Antibody variants against an AsnC/Lrp ligand-binding domain

The binder, an antibody Fv, covers a helix, the loop that follows it and the neighboring strands of an AsnC/Lrp ligand-binding domain-containing protein from Nitrosopumilales. All structures and binding changes described here come from computation, not measurement.

Target: MLAYILLNCMPSQEKNIIDDLNKIPEVIEVNGIMGKYDIIVKITGDLPDEIDLAVRKIRSINGVTSSYTMTAIYGQGGSIDKK

Starting design: VH: EVQLQESGPSLVKPSQTLSLTCSVTGDSFGNSYWSWIRKFPGNKLEYMGYISQFGSPYYHPSLKSRISITRDTSKNQYYLQLNSVTTEDTATYYCASENDLVWGAGTTVTVSS VL: DIVLTQSPATLSVTPGDSVSLSCRASQSVGHGLHWYQQKSHESPRLLIKYANQRESGIPSRFSGSGSGTDFTLSINSVETEDFGMYFCQQDLTPPLTFGGGTKLEIK

Computed backbone of the complex, before any changes:
């Protein structure tokens, strides 16, 4: 299962938060972004419970001020549909 | 900004099913953990469970045999069903968004003959 | 289940006093602890999210500190509108759990 999480951060904390995100096993991609959010995170897990626990862990990282979680949709021809 | 409003009966007879609706307005929904929480007389709070953004429910083990949480994303609503109620289920019931940390106004349900 | 223990159960104070409310978790919740105020006949009002982040619109006299198992809500110079119930909540590990509350009342 794949999910994407958008994060906002306290000022000057982006690098520290990215370092903490990279330590989380379910996190497979982390990038700084421009716009309404500061960081985008891609997470994976075999079960919904694993995703839920990872999301809660990410939200609780010191300096994260808000988050927005989006589930991936299969069957539309996106990259997640390719082996 | 997300707003939540509970609706349903204020009085339910013992052994019946309590059914409540949470209507979500403001921001988009379906990308949070949509939970039900109740407050008993005496101010004790109990987390009942949620329905996730994947549509999968989680239920507190003490309620697992008689609770159901479902959603209808096209209506921006999610639902609580609690079967076989007793007077001990009398409480104020809240719906809440765990991602937004926002609670509904609450609805008081009395279980009595 | 993670048990949240709040102390004291009641704080009797005079407006202008500064107070600290304690919440202790039975195991680490990291920063996944939130503080709410609830007055009679109202829904819970979020004060502090993730241990130390004051919610928008909350007066600066409220602050939160701590991580892991020991958390403190501080109110500098209590005002008359601050009297009511305060409770903590953790959301790191389901089931979500709540403290028993601290009642802040006028002396």
């Amino acid at each position: 299962m794949l999910a994407y999480i958008l994060l906002n951060c306290m000022p000057s904390q982006e690098k520290n938060i990215i370092d903490d995100l990279n330590k989380i096993p379910e996190v497979i991609e982390v990038n700084g972004i421009m716009g309404k959010y500061d960081i985008i995170v891609k997470i994976t897990g075999d079960l919904p419970d694993e995703i839920d626990l990872a999301v809660r862990k990410i939200r609780s990282i010191n300096g994260v001020t808000s988050s927005y979680t989006m589930t991936a949709i299969y069957g539309q021809g996106g990259s997640i549909d390719k082996k | 900004e997300v707003q939540l409003q509970e609706s349903g009966p204020s009085l339910v007879k013992p052994s019946q099913t309590l059914s409540l609706t949470c209507s979500v307005t403001g921001d988009s929904f379906g990308n949070s953990y949509w939970s039900w929480i109740r407050k008993f007389p005496g101010n004790k709070l109990e987390y009942m469970g949620y329905i996730s953004q994947f549509g999968s429910p989680y239920y507190h083990p003490s309620l697992k045999s008689r609770i159901s949480i479902t959603r209808d994303t096209s209506k921006n609503q999610y639902y609580l069903q609690l079967n076989s109620v007793t007077t001990e289920d009398t409480a104020t019931y809240y719906c809440a968004s765990e991602n937004d940390l926002v609670w509904g106004a609450g609805t008081t349900v009395t279980v009595s003959s | 289940d993670i048990v949240l223990t709040q102390s004291p159960a009641t704080l009797s104070v005079t407006p202008g006093d500064s107070v600290s409310l304690s919440c202790r978790a039975s195991q680490s919740v990291g920063h996944g602890l939130h503080w709410y105020q609830q007055k009679s006949h109202e829904s819970p009002r979020l004060l502090i999210k993730y241990a130390n982040q004051r919610e928008s619109g909350i007066p600066s006299r409220f602050s939160g500190s701590g991580s892991g198992t020991d958390f403190t809500l501080s109110i500098n110079s209590v005002e008359t509108e601050d009297f009511g119930m305060y409770f903590c909540q953790q959301d790191l590990t389901p089931p979500l759990t709540f403290g028993g509350g601290t009642k802040l009342e006028i002396k």

Numbering is sequential along each chain. Binder residues are labeled heavy or light, and all others belong to the target. The helix presents Asp52, Arg56 and Arg59. At the start, heavy Tyr33 and heavy Tyr50 hydrogen-bond to Asp52, heavy Glu98 pairs with Arg56, and light Asp91 pairs with Arg59.

Trial 1 makes light L92P and L96K in CDR-L3, which together are predicted to be very unfavorable for binding. Both leucines originally graze Arg56, and the variant cannot be placed reliably on the target. Lysine may repel the arginine, or proline may distort the loop.

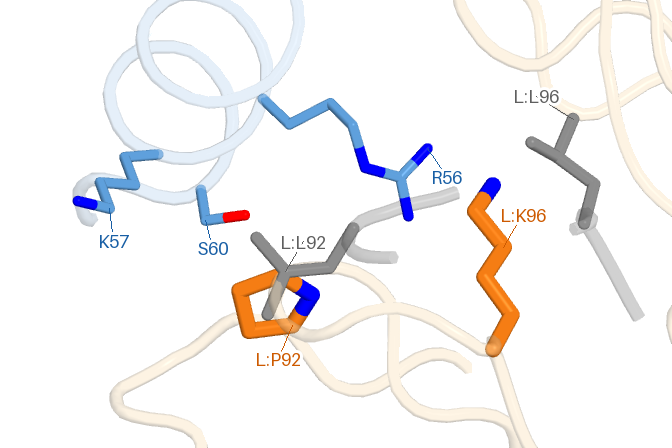
Light L92P and L96K near Arg56, Lys57 and Ser60, with old side chains gray, new ones orange and target residues blue. In every panel, a dashed line is a polar contact in that particular model; the discussion ignores those that don't recur across predictions.

Trial 2 combines heavy S32D and Q53P, a predicted upgrade to binding. Heavy Asp32 in CDR-H1 brings a negative charge near Arg59, where serine made no steady contact. In CDR-H2, glutamine's packing on Thr71 gives way to proline brushing Thr69 and Thr71, and heavy Asn99 loses its hydrogen bonds to Ser67. These contacts do not readily explain the gain. Both replacements are kept.

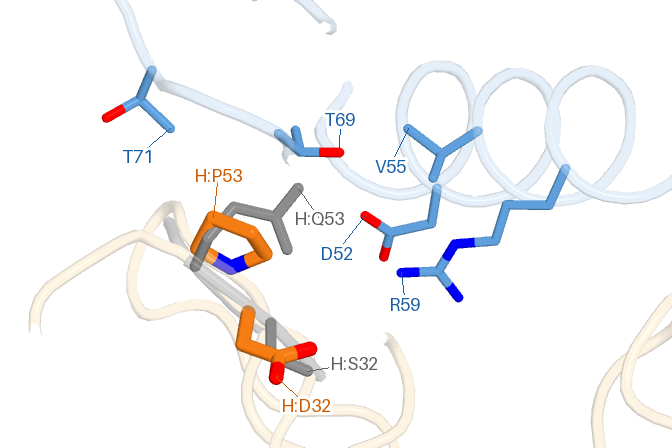
Heavy S32D and Q53P with Arg59, Thr69 and Thr71.

With heavy E98Q and light L92R applied in trial 3, predicted binding is maintained. In CDR-H3, heavy Gln98 trades the Arg56 salt bridge for hydrogen bonds to Arg56 and Arg59. Light Arg92 packs on Lys57 and bonds to Ser60, which leucine only grazed. Gains and losses may cancel, and neither replacement is kept.

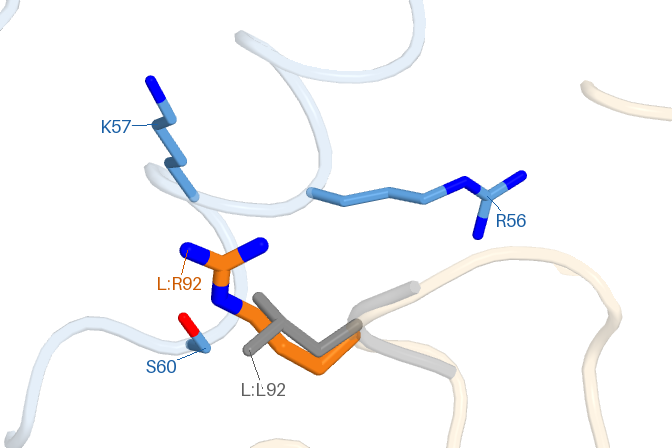
Light L92R beside Arg56, Lys57 and Ser60.

In trial 4, the model suggests that light L96D enhances recognition of the target. Leucine hardly reaches Arg56, whereas aspartate forms a salt bridge with it. As this is the only replacement, the charge pairing is the likely cause. It joins the best design so far.

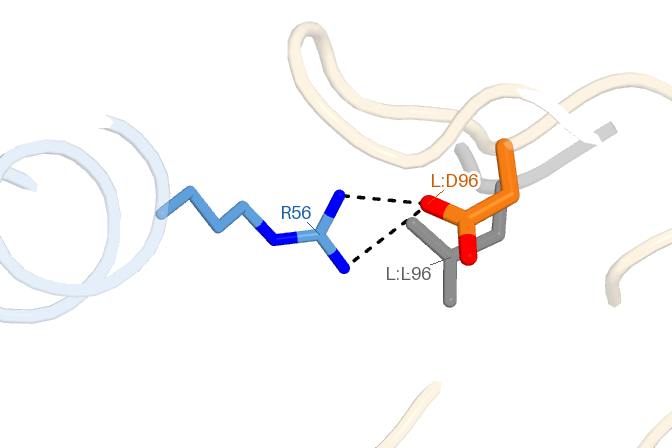
Light L96D beside Arg56.

Trial 5 makes light D91P, and predicted binding gets neither stronger nor weaker. This CDR-L3 position hydrogen-bonds to Arg56 through its backbone before and after, which may be why the side chain matters little. Aspartate stays.

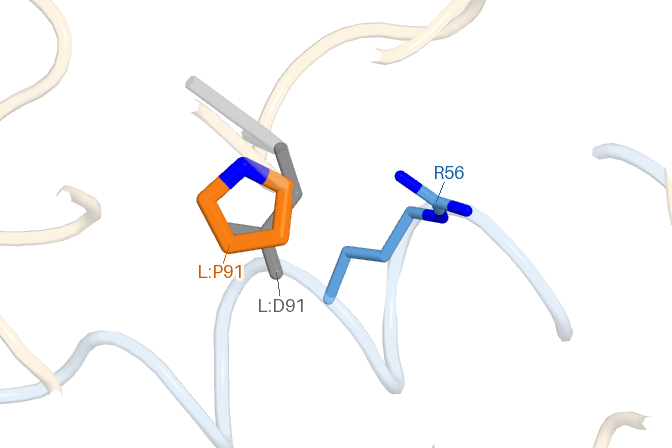
Light D91P beside Arg56.

The short version for trial 6, heavy N99S with light L92I: no predicted change. Heavy Ser99 in CDR-H3 hydrogen-bonds to Arg59, which asparagine only brushed, and heavy Asp32 gains a salt bridge there. Isoleucine stays as peripheral as leucine. The added bonds bring no evident benefit, and the pair is dropped.

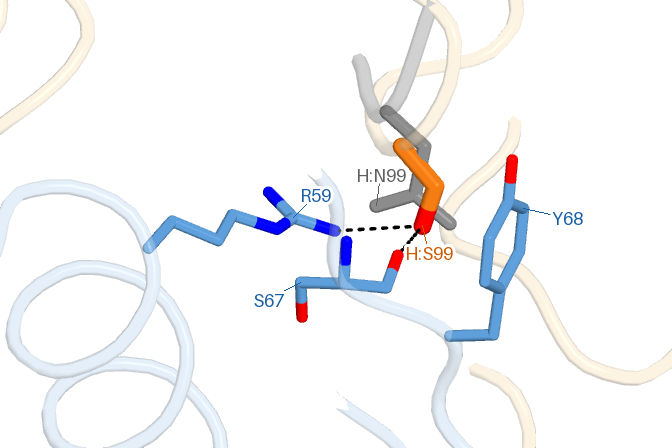
Heavy N99S with Arg59, Ser67 and Tyr68.

Trial 7's heavy S52Y and F54W are predicted to be strongly unfavorable for binding. Tyrosine packs on Asp52, which serine grazed, and bonds to Asp49. Tryptophan keeps phenylalanine's contacts with Met1, Ile51 and Thr71 but exchanges Ala3 for Pro48. Heavy Glu98 loses its Arg56 salt bridge, so the extra bulk in CDR-H2 may disturb the fit more widely. Neither is kept.

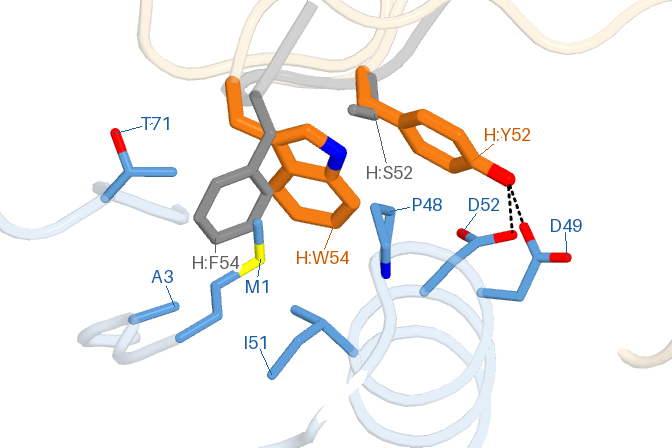
Heavy S52Y and F54W among Met1, Pro48, Asp49, Ile51, Asp52 and Thr71.

Think of trial 8, heavy S28D with P53E, as a predicted downgrade. Aspartate packs on Tyr68, where serine had no steady partner, and glutamate adds Thr71 to proline's Thr69 contact, while heavy Phe54 loses Ala3. Neither acid finds a positive partner, which may leave the cost of shedding water unpaid. Both are dropped.

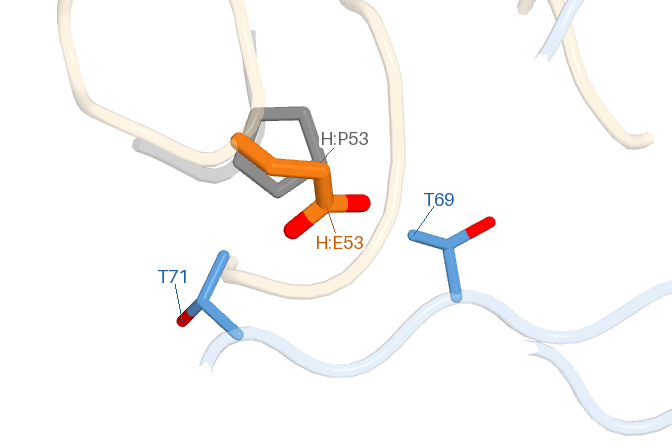
Heavy P53E beside Thr69 and Thr71.

With light G30S and H31Y applied to CDR-L1 in trial 9, predicted binding is enhanced. Serine just reaches Ser60, where glycine had no steady contact, and tyrosine packs on Asn62 as histidine did. A larger ring or a less flexible loop could help, but the contacts do not say which. Both carry forward.

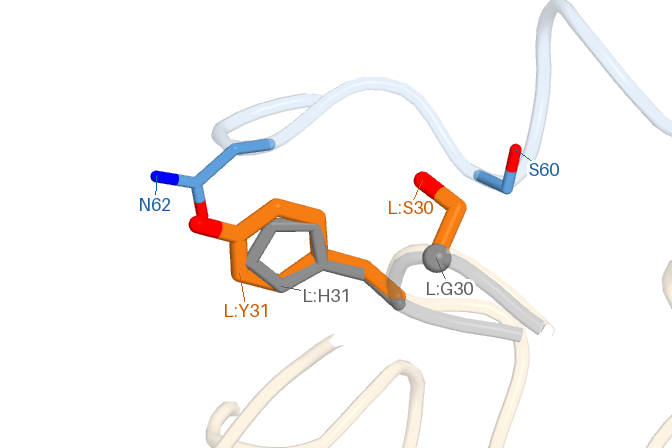
Light G30S and H31Y beside Ser60 and Asn62.

For trial 10, the model suggests that heavy Y33Q with light D91S enhances recognition. In CDR-H1, tyrosine bonded to Asp52 and packed on it and Val55. Glutamine still packs on Asp52 and hydrogen-bonds to both its backbone and Arg56, as suits an amide that can donate and accept. Light Ser91 preserves the backbone bond to Arg56. The pair is kept, though the credit cannot be divided.

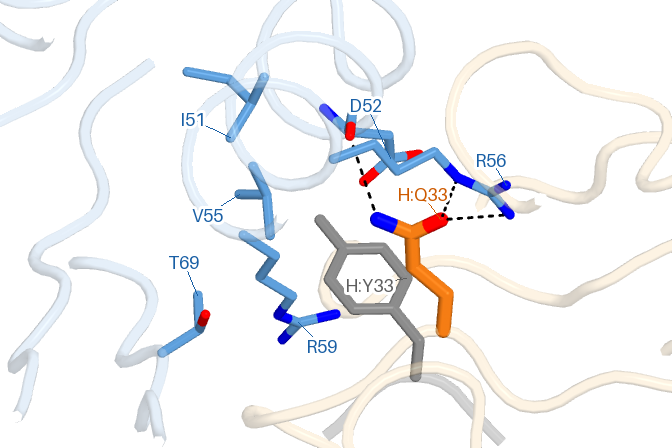
Heavy Y33Q with Asp52, Val55, Arg56 and Arg59.

The likely effect of heavy D27H and light D96G in trial 11 is weaker predicted binding. Histidine in CDR-H1 loses aspartate's faint contact with Tyr68, and glycine gives up the Arg56 salt bridge. Given trial 4, the missing bridge is the more probable cause. Both aspartates stay.

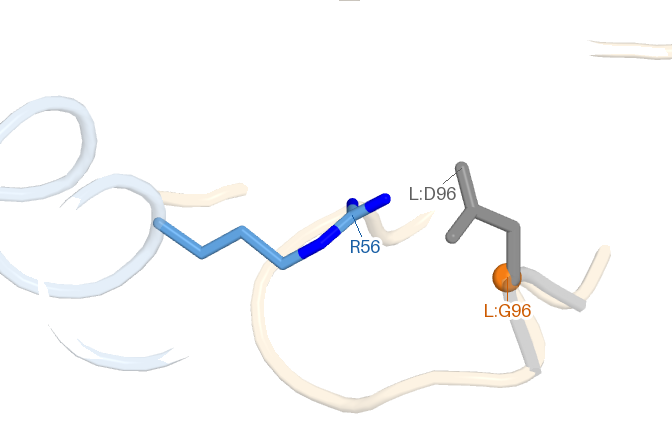
Light D96G beside Arg56.

The short version for trial 12, heavy Q33R with light S91D: much worse predicted binding. Arginine forms a salt bridge with Asp52, but replaces glutamine's bond to Arg56 with a positive charge close to Arg56 and Arg59. Light Asp91 keeps the backbone bond and was present in earlier best designs, so repulsion is the likelier explanation. The pair is discarded.

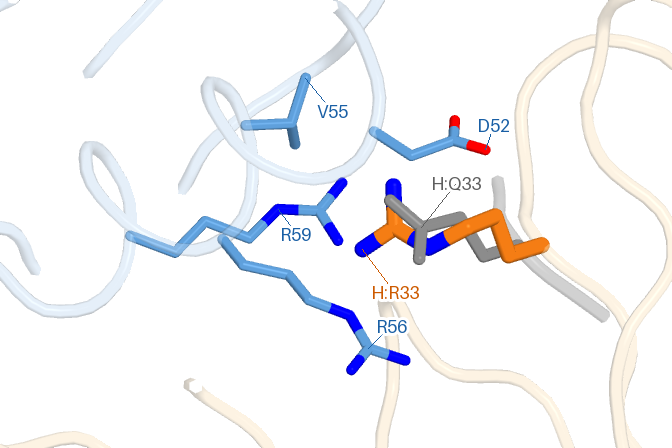
Heavy Q33R among Asp52, Arg56 and Arg59.

Trial 13's light S30L is predicted to be neutral for binding. Serine, which by now hydrogen-bonds to the Ser60 backbone, gives way to leucine packing on Lys57 and Ser60. Either kind of contact seems to serve, and serine stays.

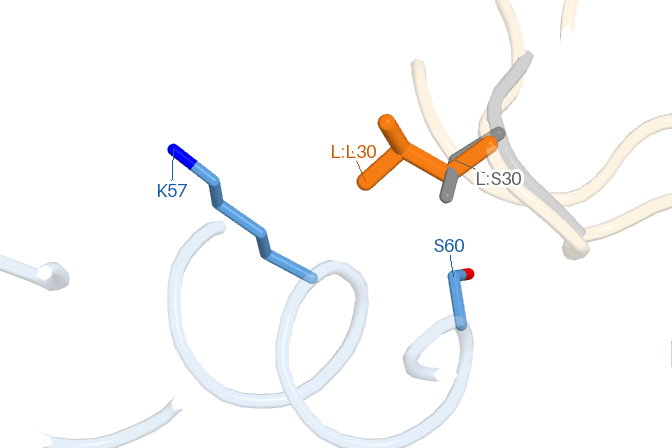
Light S30L beside Lys57 and Ser60.

Think of heavy N99Y with light G32T, trial 14, as a downgrade to predicted binding. In the best design so far, heavy Asn99 hydrogen-bonds to Arg59 and Ser67, whereas tyrosine only packs on Val55. Threonine in CDR-L1 grazes Ser60 as glycine did, but neighboring light-chain contacts with Lys57 and Ser60 disappear. Lost bonds or crowding could be responsible, and neither replacement is kept.

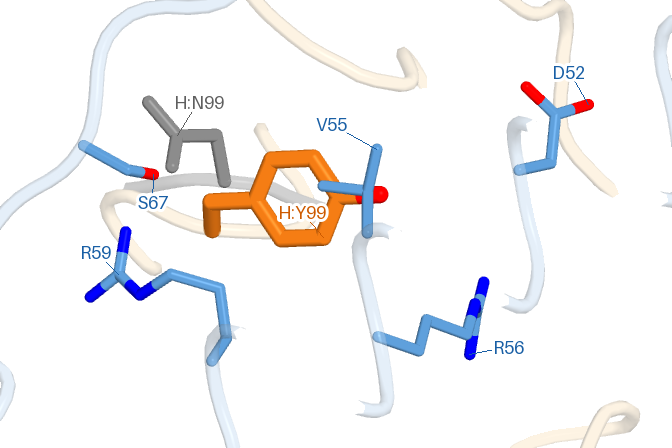
Heavy N99Y with Val55, Arg59 and Ser67.

With heavy G30S applied in trial 15, modelled binding is maintained. Glycine in CDR-H1 skims Thr69, Met70 and Thr71, while serine makes no steady contact. The design is left unchanged.

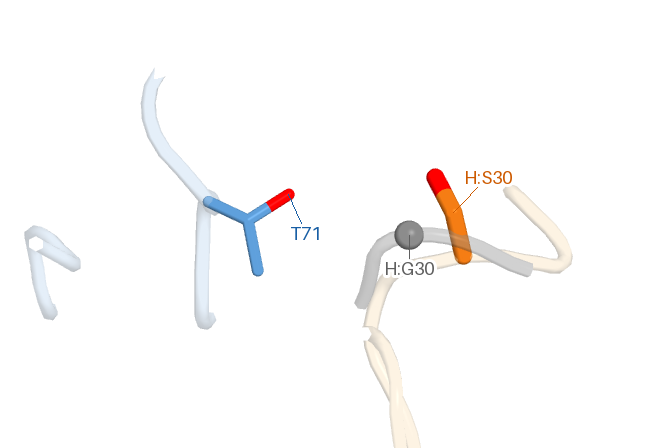
Heavy G30S near Thr71.

In trial 16, the model suggests that heavy G30A does not affect recognition. Alanine loses the same faint contacts, which therefore appear dispensable. Glycine stays.

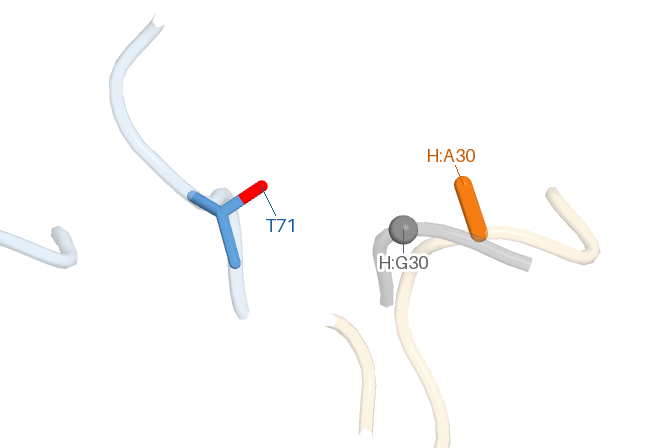
Heavy G30A near Thr71.

Trial 17 pairs light Q53P with D96Y, and predicted binding gets much weaker. Proline in CDR-L2 still packs on Thr65 but lacks glutamine's hydrogen bond to the Val64 backbone. Tyrosine bonds to and packs on Arg56 without offsetting its charge as aspartate does. Either loss could matter, and both replacements are dropped.

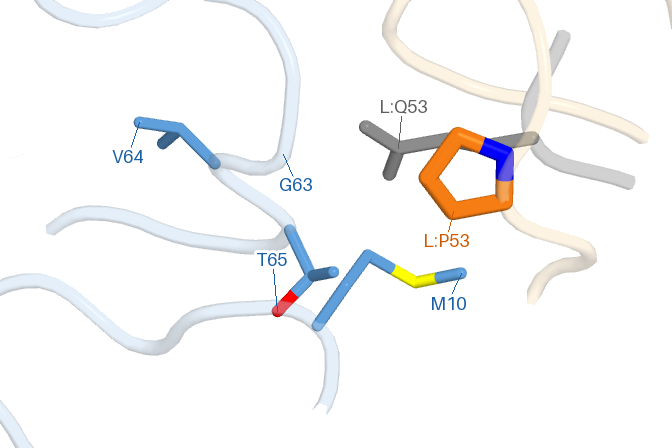
Light Q53P beside Val64 and Thr65.

The short version for trial 18, heavy N99S with light G32Y: far worse predicted binding. Serine packs on Tyr68 in place of asparagine's bonds to Arg59 and Ser67. Where glycine grazed Ser60, tyrosine packs on Arg59 and bonds to its backbone. The binder shifts, and heavy Asn31 loses Tyr68. Since N99S was tolerated in trial 6, the bulky tyrosine is suspect, although heavy Asn99 had less to lose then. Neither is kept.

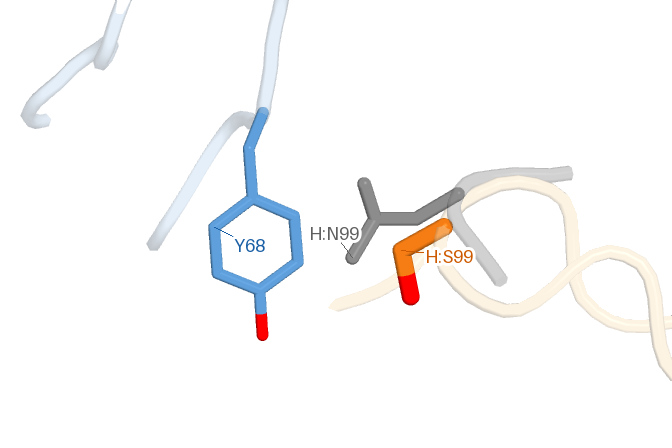
Heavy N99S near Tyr68, with the old binder laid onto the new pose.

The best design overall comes from trial 10. It carries heavy S32D, Y33Q and Q53P with light G30S, H31Y, D91S and L96D. Its predicted binding is far better than the start's, and its interface is modelled with confidence.

Final design: VH: EVQLQESGPSLVKPSQTLSLTCSVTGDSFGNDQWSWIRKFPGNKLEYMGYISPFGSPYYHPSLKSRISITRDTSKNQYYLQLNSVTTEDTATYYCASENDLVWGAGTTVTVSS VL: DIVLTQSPATLSVTPGDSVSLSCRASQSVSYGLHWYQQKSHESPRLLIKYANQRESGIPSRFSGSGSGTDFTLSINSVETEDFGMYFCQQSLTPPDTFGGGTKLEIK

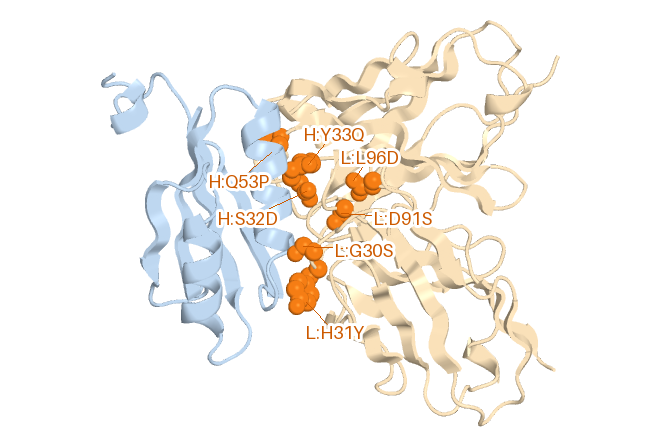
The final complex, with the target pale blue, the binder pale orange and side chains that differ from the start as orange spheres.

The predictions favor surrounding Arg56 with acidic and neutral polar groups. The clearest preference is aspartate at light 96, accompanied by heavy Glu98, heavy Gln33 and the backbone of light 91. Heavy Gln33 and heavy Tyr50 hold Asp52, while heavy Asn99 links Arg59 to Ser67. On one flank, heavy Phe54 covers the largely nonpolar patch of Met1, Pro48, Ile51 and Thr71. On the other, light Tyr31 packs on Asn62, and light Lys49 and light Gln53 bond to the backbone of Thr65 and Val64, respectively. Heavy 30, light 30 and light 91 tolerate some variation.

The predictions argue against positive charge at heavy 33 or light 96, added bulk at heavy 52, heavy 54 or light 32, unpaired acids facing the strand, and giving up the hydrogen bonds of heavy Asn99 or light Gln53. These warnings all come from paired replacements, so the blame on any one position remains an inference.